# Side chains at an interface: a minibinder for a DUF3558 protein

The target, a DUF3558 domain-containing protein from Amycolatopsis (possibly one domain of it): MDIPIDLARFKQAPCSGLTDAQAQELVGPTVESKARPNGDAGPGCGWSPPAAARPLVYVVFGGQTNRGLTAVYEAKGKAYKFVEPLASVDDYPLVAFGAEDERATKGHCLVAVGTSNSEVISIGLEQSEANIGKKDPCDTAREVAIRVLATVRGAN

The starting binder, 76 residues long: MEERVRRAIEAARSQARLLGLSLEELDRRIARAVERYERNPSEEGLKEIARELAKGNFFLGIVFLFALGMDFRELR

Predicted complex (target, then binder):
Amino acid sequence: MDIPIDLARFKQAPCSGLTDAQAQELVGPTVESKARPNGDAGPGCGWSPPAAARPLVYVVFGGQTNRGLTAVYEAKGKAYKFVEPLASVDDYPLVAFGAEDERATKGHCLVAVGTSNSEVISIGLEQSEANIGKKDPCDTAREVAIRVLATVRGAN
Amino acid sequence: MEERVRRAIEAARSQARLLGLSLEELDRRIARAVERYERNPSEEGLKEIARELAKGNFFLGIVFLFALGMDFRELR
């Protein structure tokens, strides 16, 4: 990728990584967000309906890595039986991964977005129950990445 | 311990490396839950491991649960 993204603002306010309109589009009109900044972890935010687990959009800002997304590919066949590159977003590379391929069976997808040589945004996606087996959750996770990247790049 | 569970812990550990998190701290955080699970395997024991992972980084809990085919709602 040619243009690193500065995530400092979003590390302090991770739920600002999607606008209210973007979150409603991805999750539904009742979506609520919850920030989870705990531990020595990168800050993250989850978006879901108020009383339900699904659909879930979870985003972590600023995971540090010396090897970018290469570490995900190196785990293929070891920790991750499922590793699949996705179409890049504005030349930022994306990779879907998981211990197992649960797209059709559970509507699950995990995605890492390379935002610089040393930093990633991580995305966890659970489809609604109605969309399991009908919509690829990794396509939905890529739609999350598009909107997060638009927000962080246009950030203010 | 079952191969699927071992793989799920390794998935969380690999993600911790990607996110720049301390593997030593991760291992320490889950140690009691892992020992308890090894003595008496149960679904509730798996949820306990997931909750301990999530205390350090909520995404690690998600990675672990997904590796076992379980949903986000198991994290409270």
């Amino acid at each position: 990728m040619d243009i690193p993204i500065d995530l400092a603002r979003f590390k302090q306010a991770p739920c600002s990584g999607l606008t209210d309109a973007q979150a409603q589009e991805l999750v539904g009109p009742t979506v609520e967000s919850k920030a989870r900044p705990n531990g020595d972890a990168g800050p993250g935010c989850g978006w879901s309906p108020p009383a339900a687990a699904r659909p879930l959009v979870y985003v972590v800002f600023g995971g540090q890595t010396n090897r970018g997304l290469t570490a995900v590919y190196e785990a293929k066949g070891k920790a991750y039986k499922f590793v699949e590159p996705l179409a890049s977003v504005d030349d930022y590379p994306l990779v879907a991964f998981g211990a197992e391929d649960e797209r059709a069976t559970k509507g699950h997808c995990l995605v890492a977005v390379g935002t610089s040589n040393s930093e990633v945004i991580s995305i966890g996606l659970e489809q609604s129950e109605a969309n399991i087996g009908k919509k690829d959750p990794c396509d939905t996770a890529r739609e999350v990445a598009i909107r997060v990247l638009a927000t962080v790049r246009g950030a203010n | 311990m079952e191969e699927r569970v071992r793989r799920a812990i390794e998935a969380a550990r690999s993600q911790a490396r990607l996110l720049g998190l301390s593997l030593e701290e991760l291992d320490r955080r889950i140690a009691r839950a892992v020992e308890r699970y090894e003595r008496n395997p149960s679904e509730e024991g798996l949820k306990e491991i997931a909750r301990e992972l999530a205390k350090g980084n909520f995404f690690l809990g998600i990675v672990f649960l997904f590796a076992l085919g379980m949903d986000f709602r198991e994290l409270r």

The target site centred on a sheet bearing Leu56, Tyr58, Val60, Phe97 and Leu110. Around it lay a short helix (Ala71, Val72, Ala75), a loop carrying Tyr80, and a polar edge (Arg54, Glu102, Lys106, His108, Glu126). The binder met it mainly with helix 1, helix 4 and the tail after helix 4.

Nothing was measured: all structures and effects on binding were computational predictions. Each trial edited the best design so far, called the parent sequence. Edited residues always belong to the binder, and their contact partners to the target.

## Trial 1: Ser14Gly, Phe58Glu

Ser14 in helix 1 rested against target Tyr80, and Phe58 in helix 4 against Arg36 and Tyr58. Set against the parent sequence, the variant's predicted affinity came out far behind. No reliable pose emerged. Glycine can destabilize a helix and glutamate replaced a packing ring with a charge, so either could have been responsible.

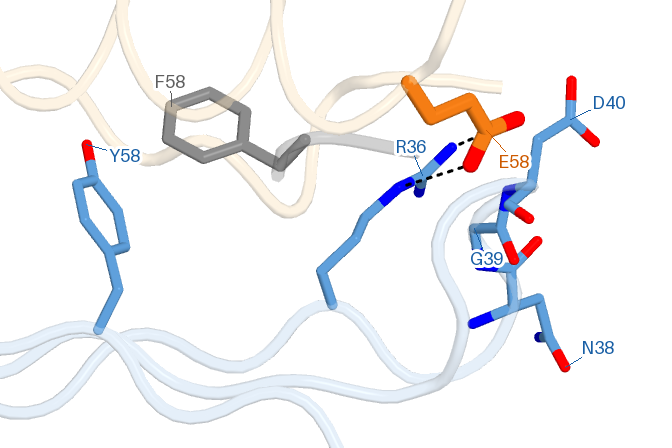
Phe58Glu near target Arg36 and Tyr58, with the old side chain gray, the new one orange and target residues blue. Throughout, dashed lines are the polar contacts of just the one model drawn; only those that persist from model to model count as bonds in the text.

## Trial 2: Gln15Leu, Leu18Arg, Asp71Ala

In helix 1, Gln15 hydrogen-bonded to target Tyr80 and touched Phe97, while Leu18 lay against Thr65, Val72 and Val120. Asp71 in the tail formed a salt bridge with Arg54 and a hydrogen bond with His108. Computed affinity fell sharply relative to the parent sequence. The binder docked differently, and none of the new residues held a lasting contact. Lost polar bonds and a charge at a greasy patch were both plausible causes.

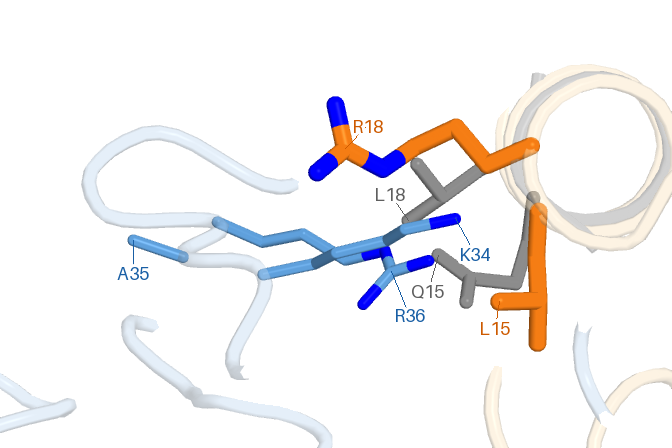
Leu18Arg and Gln15Leu with target Lys34, Ala35 and Arg36, the old binder overlaid on the new pose.

## Trial 3: Phe66Met, Glu74Asp

Phe66 in helix 4 covered target His108, Leu110, Leu125 and Glu126; Glu74 in the tail had no regular partner. Modelled binding was greatly diminished, and the placement became uncertain. Exchanging a rigid ring for a flexible chain seemed the likelier cause, although the edits were not separated.

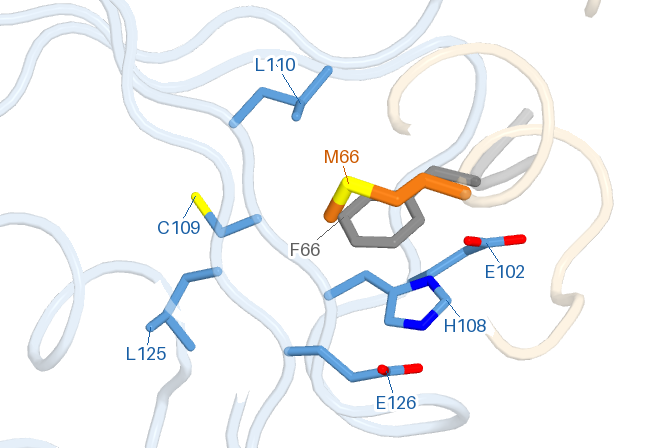
Phe66Met near target His108, Leu110, Leu125 and Glu126.

## Trial 4: Glu25Arg, Ile62Gln

Glu25 in helix 2 only grazed target Asp40, while Ile62 in helix 4 leaned on Tyr58. Per the model, these edits probably lowered affinity substantially. No trustworthy complex formed. Glutamine may have suited the aromatic surface poorly, but the charge reversal could also have contributed.

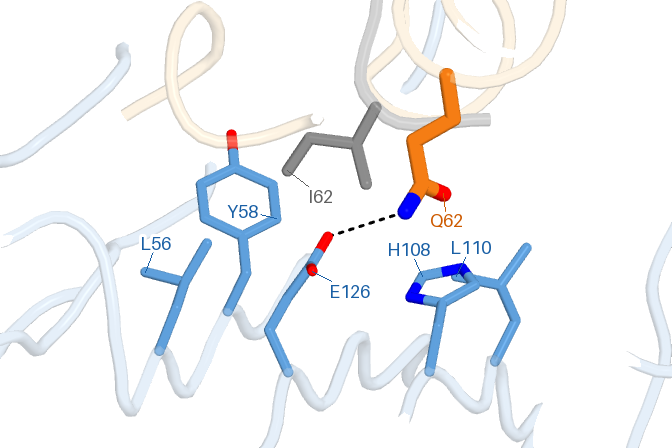
Ile62Gln near target Leu56, Tyr58 and Leu110.

## Trial 5: Leu18Arg, Leu19Ile, Phe66Val

Leu18 occupied the target's Val72 and Val120 patch, its helix 1 neighbour Leu19 touched Gly63, and Phe66 covered His108 and Leu110. Predicted affinity trailed the parent sequence by a wide margin, with no dependable pose. Arginine again put a charge by the nonpolar patch, and valine offered much less surface than phenylalanine; either might have loosened the fit.

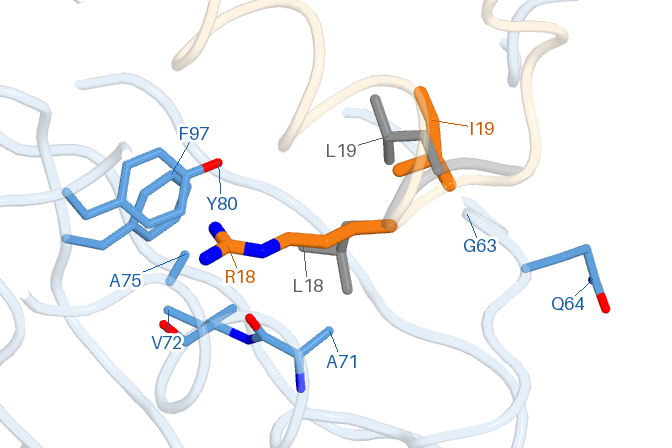
Leu18Arg and Leu19Ile overlaid on the earlier pose, near target Gly63, Ala71 and Val72.

## Trial 6: Arg7Met, Leu18Asn

Arg7 in helix 1 hydrogen-bonded to the backbone of target Lys78, close to the like-charged Lys81. Leu18 packed against Val72 and Val120. Expected affinity dropped steeply, and the binder found no settled position. Any relief from charge repulsion was apparently outweighed, perhaps by the lost hydrogen bond or by a polar amide among valines.

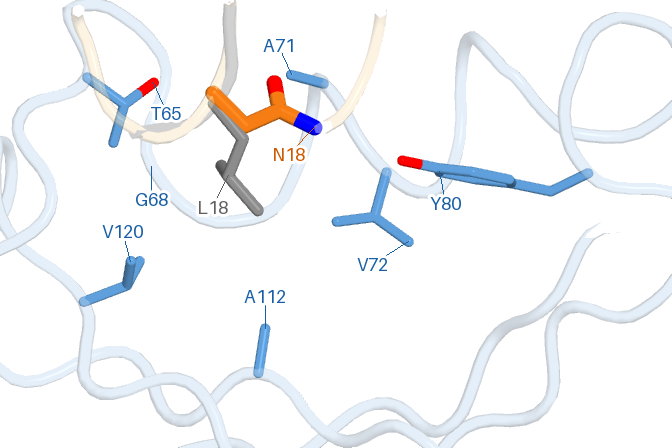
Leu18Asn overlaid on the earlier pose, near target Thr65, Val72 and Val120.

## Trial 7: Phe58Leu, Met70Gly

Phe58 lay against target Arg36 and Tyr58, and Met70 in the tail brushed His108 and Glu126. Binding was predicted to be much weaker. Leu58 kept only Tyr58. Binder Val63 lost Leu110, and Phe66 lost Leu125 and Glu126, although Arg76 gained a hydrogen bond to Ser48. Glycine may have slackened the end of helix 4, but the smaller residue at 58 also remained a suspect.

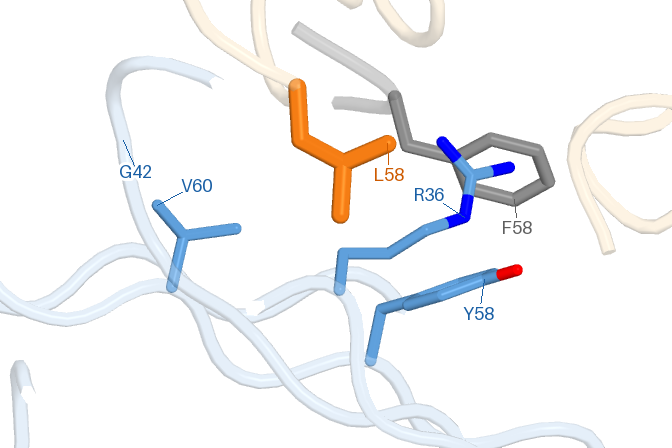
Phe58Leu near target Arg36, Tyr58 and Val60.

## Trial 8: Leu18Val, Phe58Leu

Leu18 contacted target Thr65, Val72 and Val120, and Phe58 contacted Arg36 and Tyr58. According to the model, the pair probably boosted affinity, and it became part of the parent sequence.

Val18 packed against target Ala71 and Val72, while its backbone hydrogen-bonded to Thr65. Leu58 reached Arg36, Tyr58 and Val60, and binder Phe59 traded Tyr58 for Phe97. A smaller nonpolar residue may have let helix 1 settle closer, though neither edit was isolated. Leucine was evidently tolerated at 58 here, casting more suspicion on Met70Gly in trial 7.

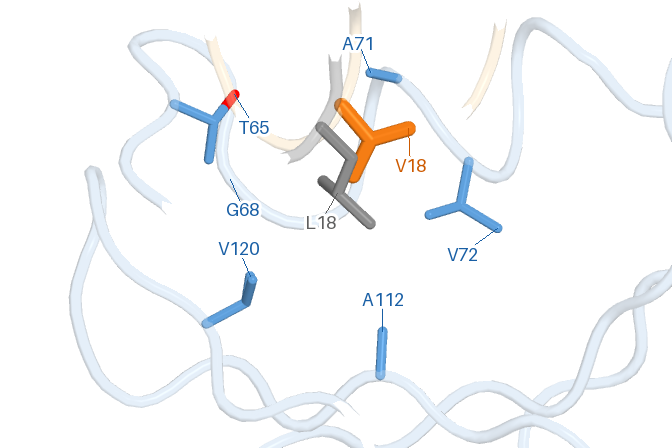
Leu18Val near target Thr65, Ala71 and Val72.

## Trial 9: Lys55Ile, Asp71His

Lys55 in helix 3 skimmed target Asn38 and Gly39, while Asp71 bonded to Arg54 and His108. Against the new parent sequence, computed affinity came out far behind. Ile55 remained peripheral. His71 touched Arg54 and hydrogen-bonded to Glu126, but the salt bridge was gone, as were backbone bonds from binder Gly20 to Gln64 and Gly69 to Glu102. The missing negative charge was a plausible cause.

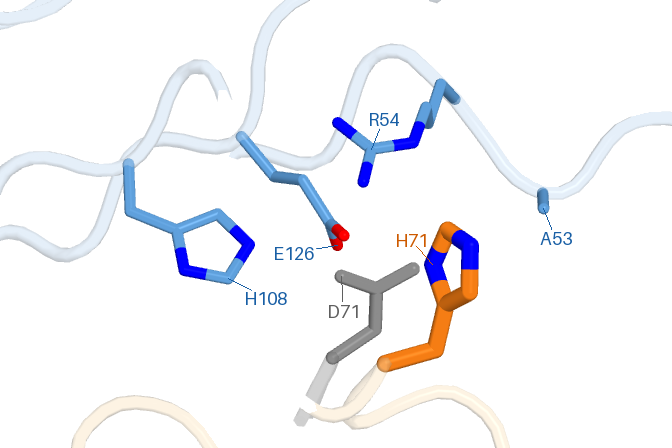
Asp71His near target Arg54, His108 and Glu126.

## Trial 10: Gln15Val, Phe59Glu, Gly61Ala

Gln15 bonded to target Tyr80. In helix 4, Phe59 nestled among Val60, Phe97, Leu110, Ser122 and Ile123, while Gly61 had no consistent partner. Predicted affinity fell far below that of the parent sequence, and no credible pose remained. Burying a carboxylate in this largely nonpolar centre would be costly, and valine could not reproduce glutamine's side-chain hydrogen bond.

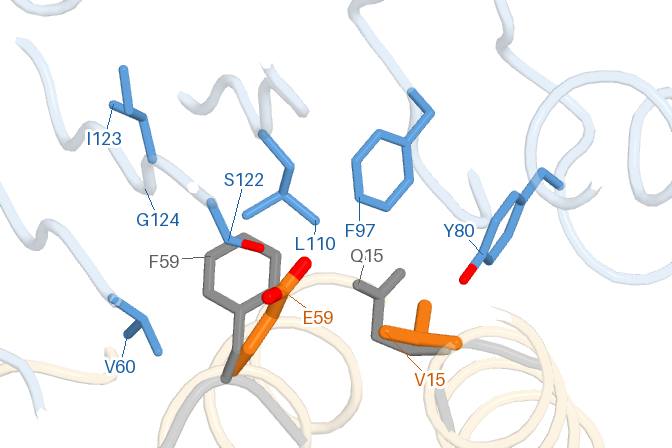
Phe59Glu and Gln15Val overlaid on the earlier pose, near target Val60, Tyr80, Phe97 and Leu110.

## Trial 11: Ala54Pro, Phe72Gln

Ala54 in helix 3 hardly reached target Asn38. Phe72 in the tail lay across Leu56, Tyr58, Gly124 and Glu126, with a backbone hydrogen bond to Glu126. Modelled binding was severely diminished, and the docking was unreliable. Proline could have disrupted the helix, and glutamine could have cost the tail its hydrophobic hold.

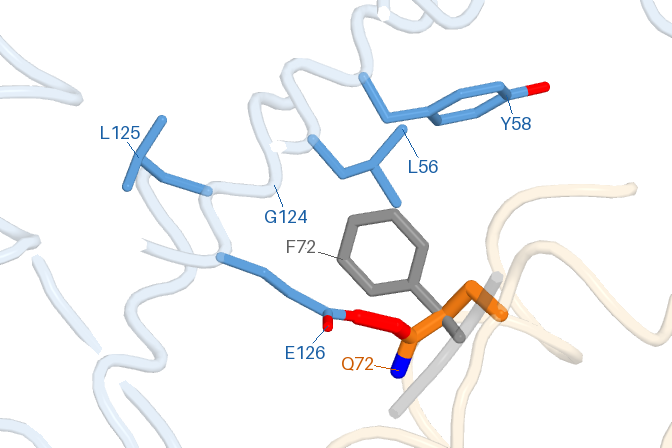
Phe72Gln near target Leu56, Tyr58 and Glu126.

## Trial 12: Leu58Tyr, Phe59Leu

Leu58 touched target Arg36, Tyr58 and Val60, and Phe59 filled the central patch around Leu110. The model indicated that these edits probably lowered affinity a great deal. It gave no convincing pose. The starting design had accommodated a ring at 58, so leucine underfilling the centre seemed likelier, although tyrosine's hydroxyl was not ruled out.

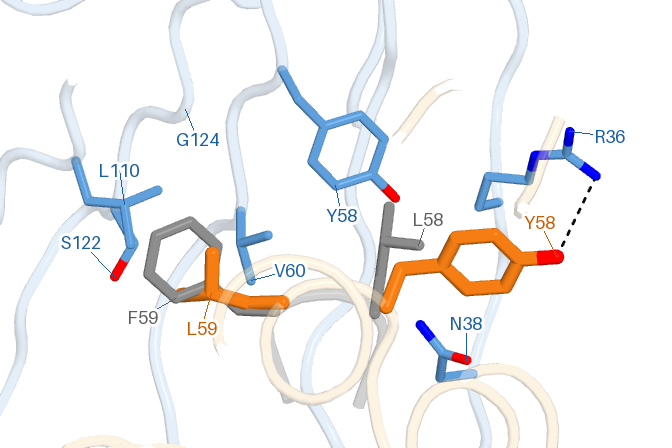
Phe59Leu and Leu58Tyr near target Arg36, Tyr58, Val60 and Leu110.

## Trial 13: Ala67Val, Asp71Phe, Arg76Glu

Ala67 in helix 4 lightly touched target Ala99 and Glu102, and Asp71 paired with Arg54. The terminal Arg76 hydrogen-bonded to Ser48 and lay against Ala52 and Tyr58. Expected affinity came out well behind the parent sequence, without a clear pose. Two polar attachments in the tail changed together, so the loss could not be assigned to one edit.

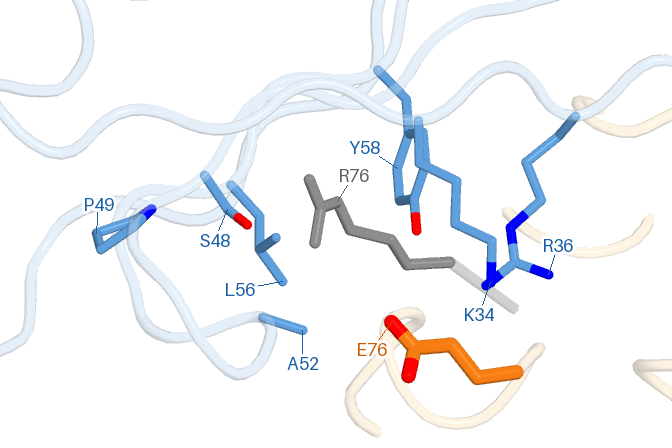
Arg76Glu overlaid on the earlier pose, near target Ser48, Ala52 and Tyr58.

## Trial 14: Asp71Tyr

Asp71 bonded to target Arg54 and His108 while sitting close to the like-charged Glu126. For this variant, predicted affinity fell heavily. The pose shifted: Tyr71 lay against Leu110, and binder Ser14 and Gln15 lost contacts with Tyr80. This lone edit suggested that the small carboxylate helped position the whole binder, despite its acidic neighbour.

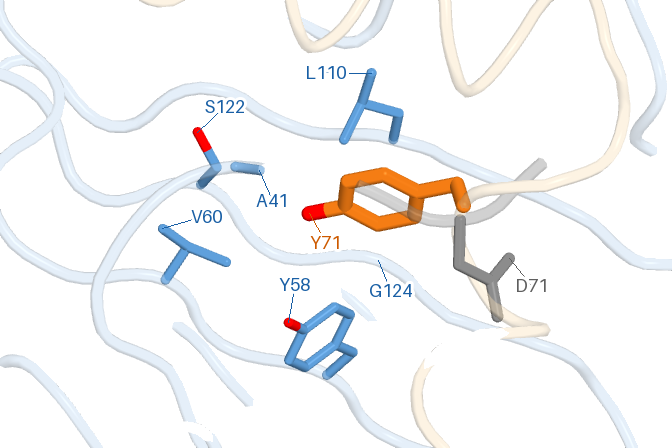
Asp71Tyr near target Tyr58, Val60 and Leu110, the old binder overlaid on the new pose.

## Trial 15: Val18Phe, Met70His

Val18 fitted against target Ala71 and Val72, with its backbone bonded to Thr65; Met70 just reached His108. Computed binding was greatly reduced, leaving the pose in doubt. A ring may have been too bulky for a patch that accepted leucine and valine. However, both replacements of Met70 had now accompanied losses, so it could have mattered too.

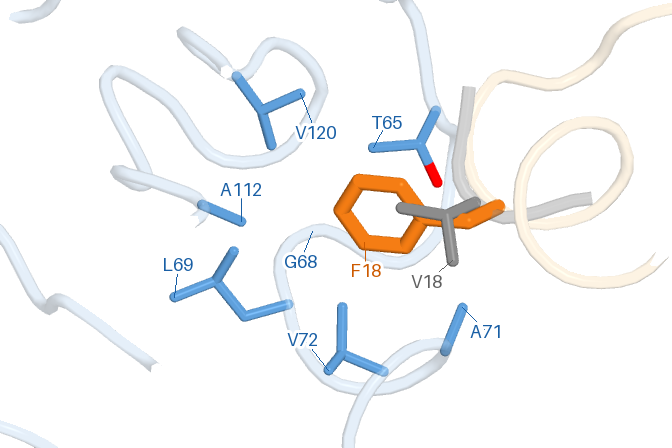
Val18Phe overlaid on the earlier pose, near target Thr65, Ala71 and Val72.

## Trial 16: Ala11Ile, Arg73Phe

Ala11 in helix 1 made glancing contact with target Ala79, Tyr80 and Ala99, as did Arg73 in the tail with Ala52, Leu56, Tyr58 and Glu126. Per the model, the pair probably weakened binding considerably. Ile11 packed against Ala99, and Phe73 against Ala53 and Leu56. Yet binder Ser14 lost Tyr80, Gly20 its bond to Gln64, and Phe66 its contact with Glu126. Added bulk may have pushed established contacts apart.

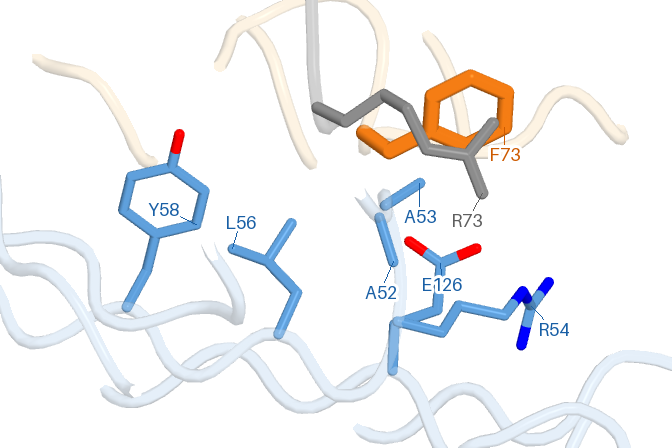
Arg73Phe near target Ala53, Arg54 and Leu56.

## Trial 17: Phe66Ile

Phe66 lay over target His108, Leu110 and Glu126. Set against the parent sequence, predicted affinity came out far behind, and no stable placement was found. Hydrophobicity alone was apparently insufficient. Together with the methionine and valine variants, this single edit pointed to a need for a broad, flat ring.

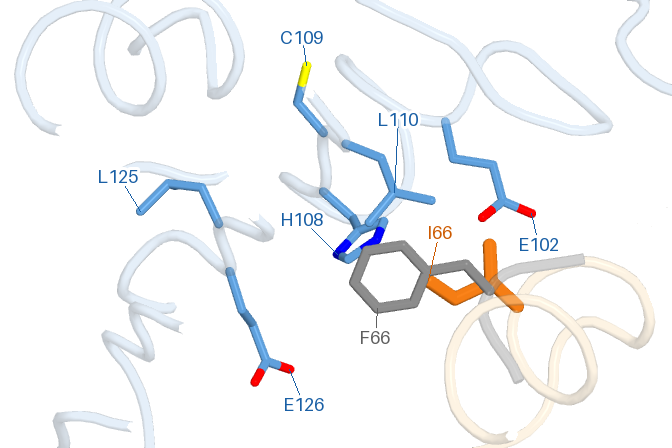
Phe66Ile near target His108, Leu110 and Glu126.

## Trial 18: Ser14Val

Ser14 in helix 1 touched only target Tyr80. For the Ser14Val variant, modelled affinity rose, and the edit joined the parent sequence.

Val14 packed against both Ala75 and Tyr80, probably filling a small nonpolar gap better than serine had. Binder Arg7 gained a salt bridge to Glu100, Glu10 reached Ala79, and the Ala11 backbone bonded to Tyr80. In exchange, Gln15 lost its backbone bond to Tyr80, and Val18 its packing against Ala71 and Val72.

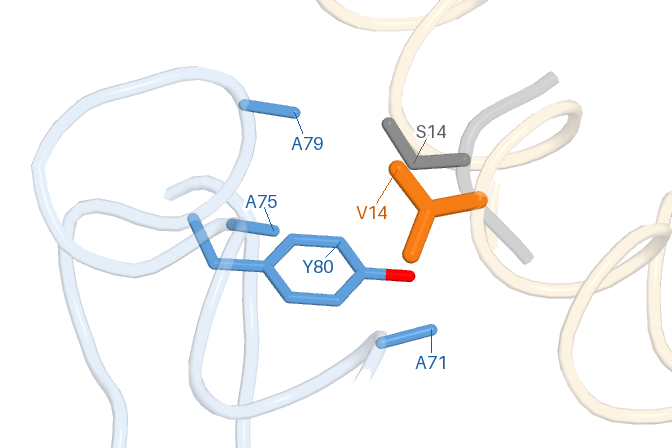
Ser14Val near target Ala71, Ala75, Ala79 and Tyr80.

## Trial 19: Leu21His, Leu58Phe, Gly69Asn

Leu21, in the loop after helix 1, touched target Ala41, and Leu58 touched Arg36 and Tyr58. The backbone of Gly69, just after helix 4, bonded to Glu102 and Lys106. Predicted binding was enhanced, and all three edits were kept.

His21 and Phe58 retained their predecessors' partners. Asn69 bonded to Glu102 through its side chain and kept the backbone bond to Lys106. Binder Asp71 gained a salt bridge to Lys106, and Leu19 reached Val120. A richer polar network may explain the gain, but no edit was tested alone.

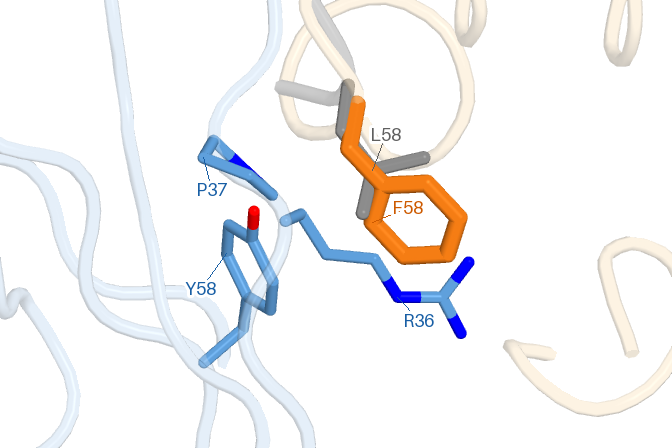
Leu58Phe near target Arg36, Pro37 and Tyr58.

## What the target wants from a binder

The best design overall came from trial 19: MEERVRRAIEAARVQARVLGHSLEELDRRIARAVERYERNPSEEGLKEIARELAKGNFFLGIVFLFALNMDFRELR

It differed from the start by Ser14Val, Leu18Val, Leu21His and Gly69Asn, with position 58 back at phenylalanine. Its predicted binding was far stronger than the starting design's, and its interface was modelled with confidence.

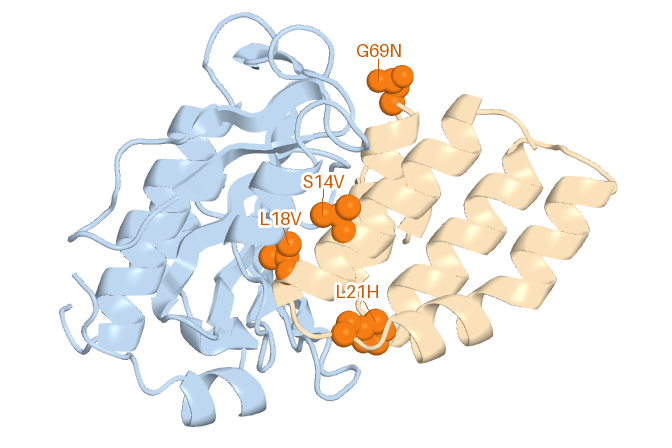
The final complex, with the target pale blue, the binder pale orange and side chains that differ from the start as orange spheres.

The predictions favored a hydrophobic face over the target's sheet: binder Phe59 in the centre, Phe66 over His108 and Leu110, Ile62 against Tyr58, and Phe72 against Leu56. Position 58 accepted phenylalanine or leucine. On helix 1, they favored compact nonpolar residues at 14 and 18, beside the target's short helix, with Gln15 bonding to Tyr80. At the polar edge, they favored Asp71 between target Arg54 and Lys106, with Asn69 bonding to Glu102.

The predictions argued against charged or polar residues at the nonpolar patches, smaller substitutes for the rings at 59 and 66, extra bulk at 18, and loss of the carboxylate at 71. Single edits supported the preferences at 14, 66 and 71; the rest were inferred from combined edits and contacts.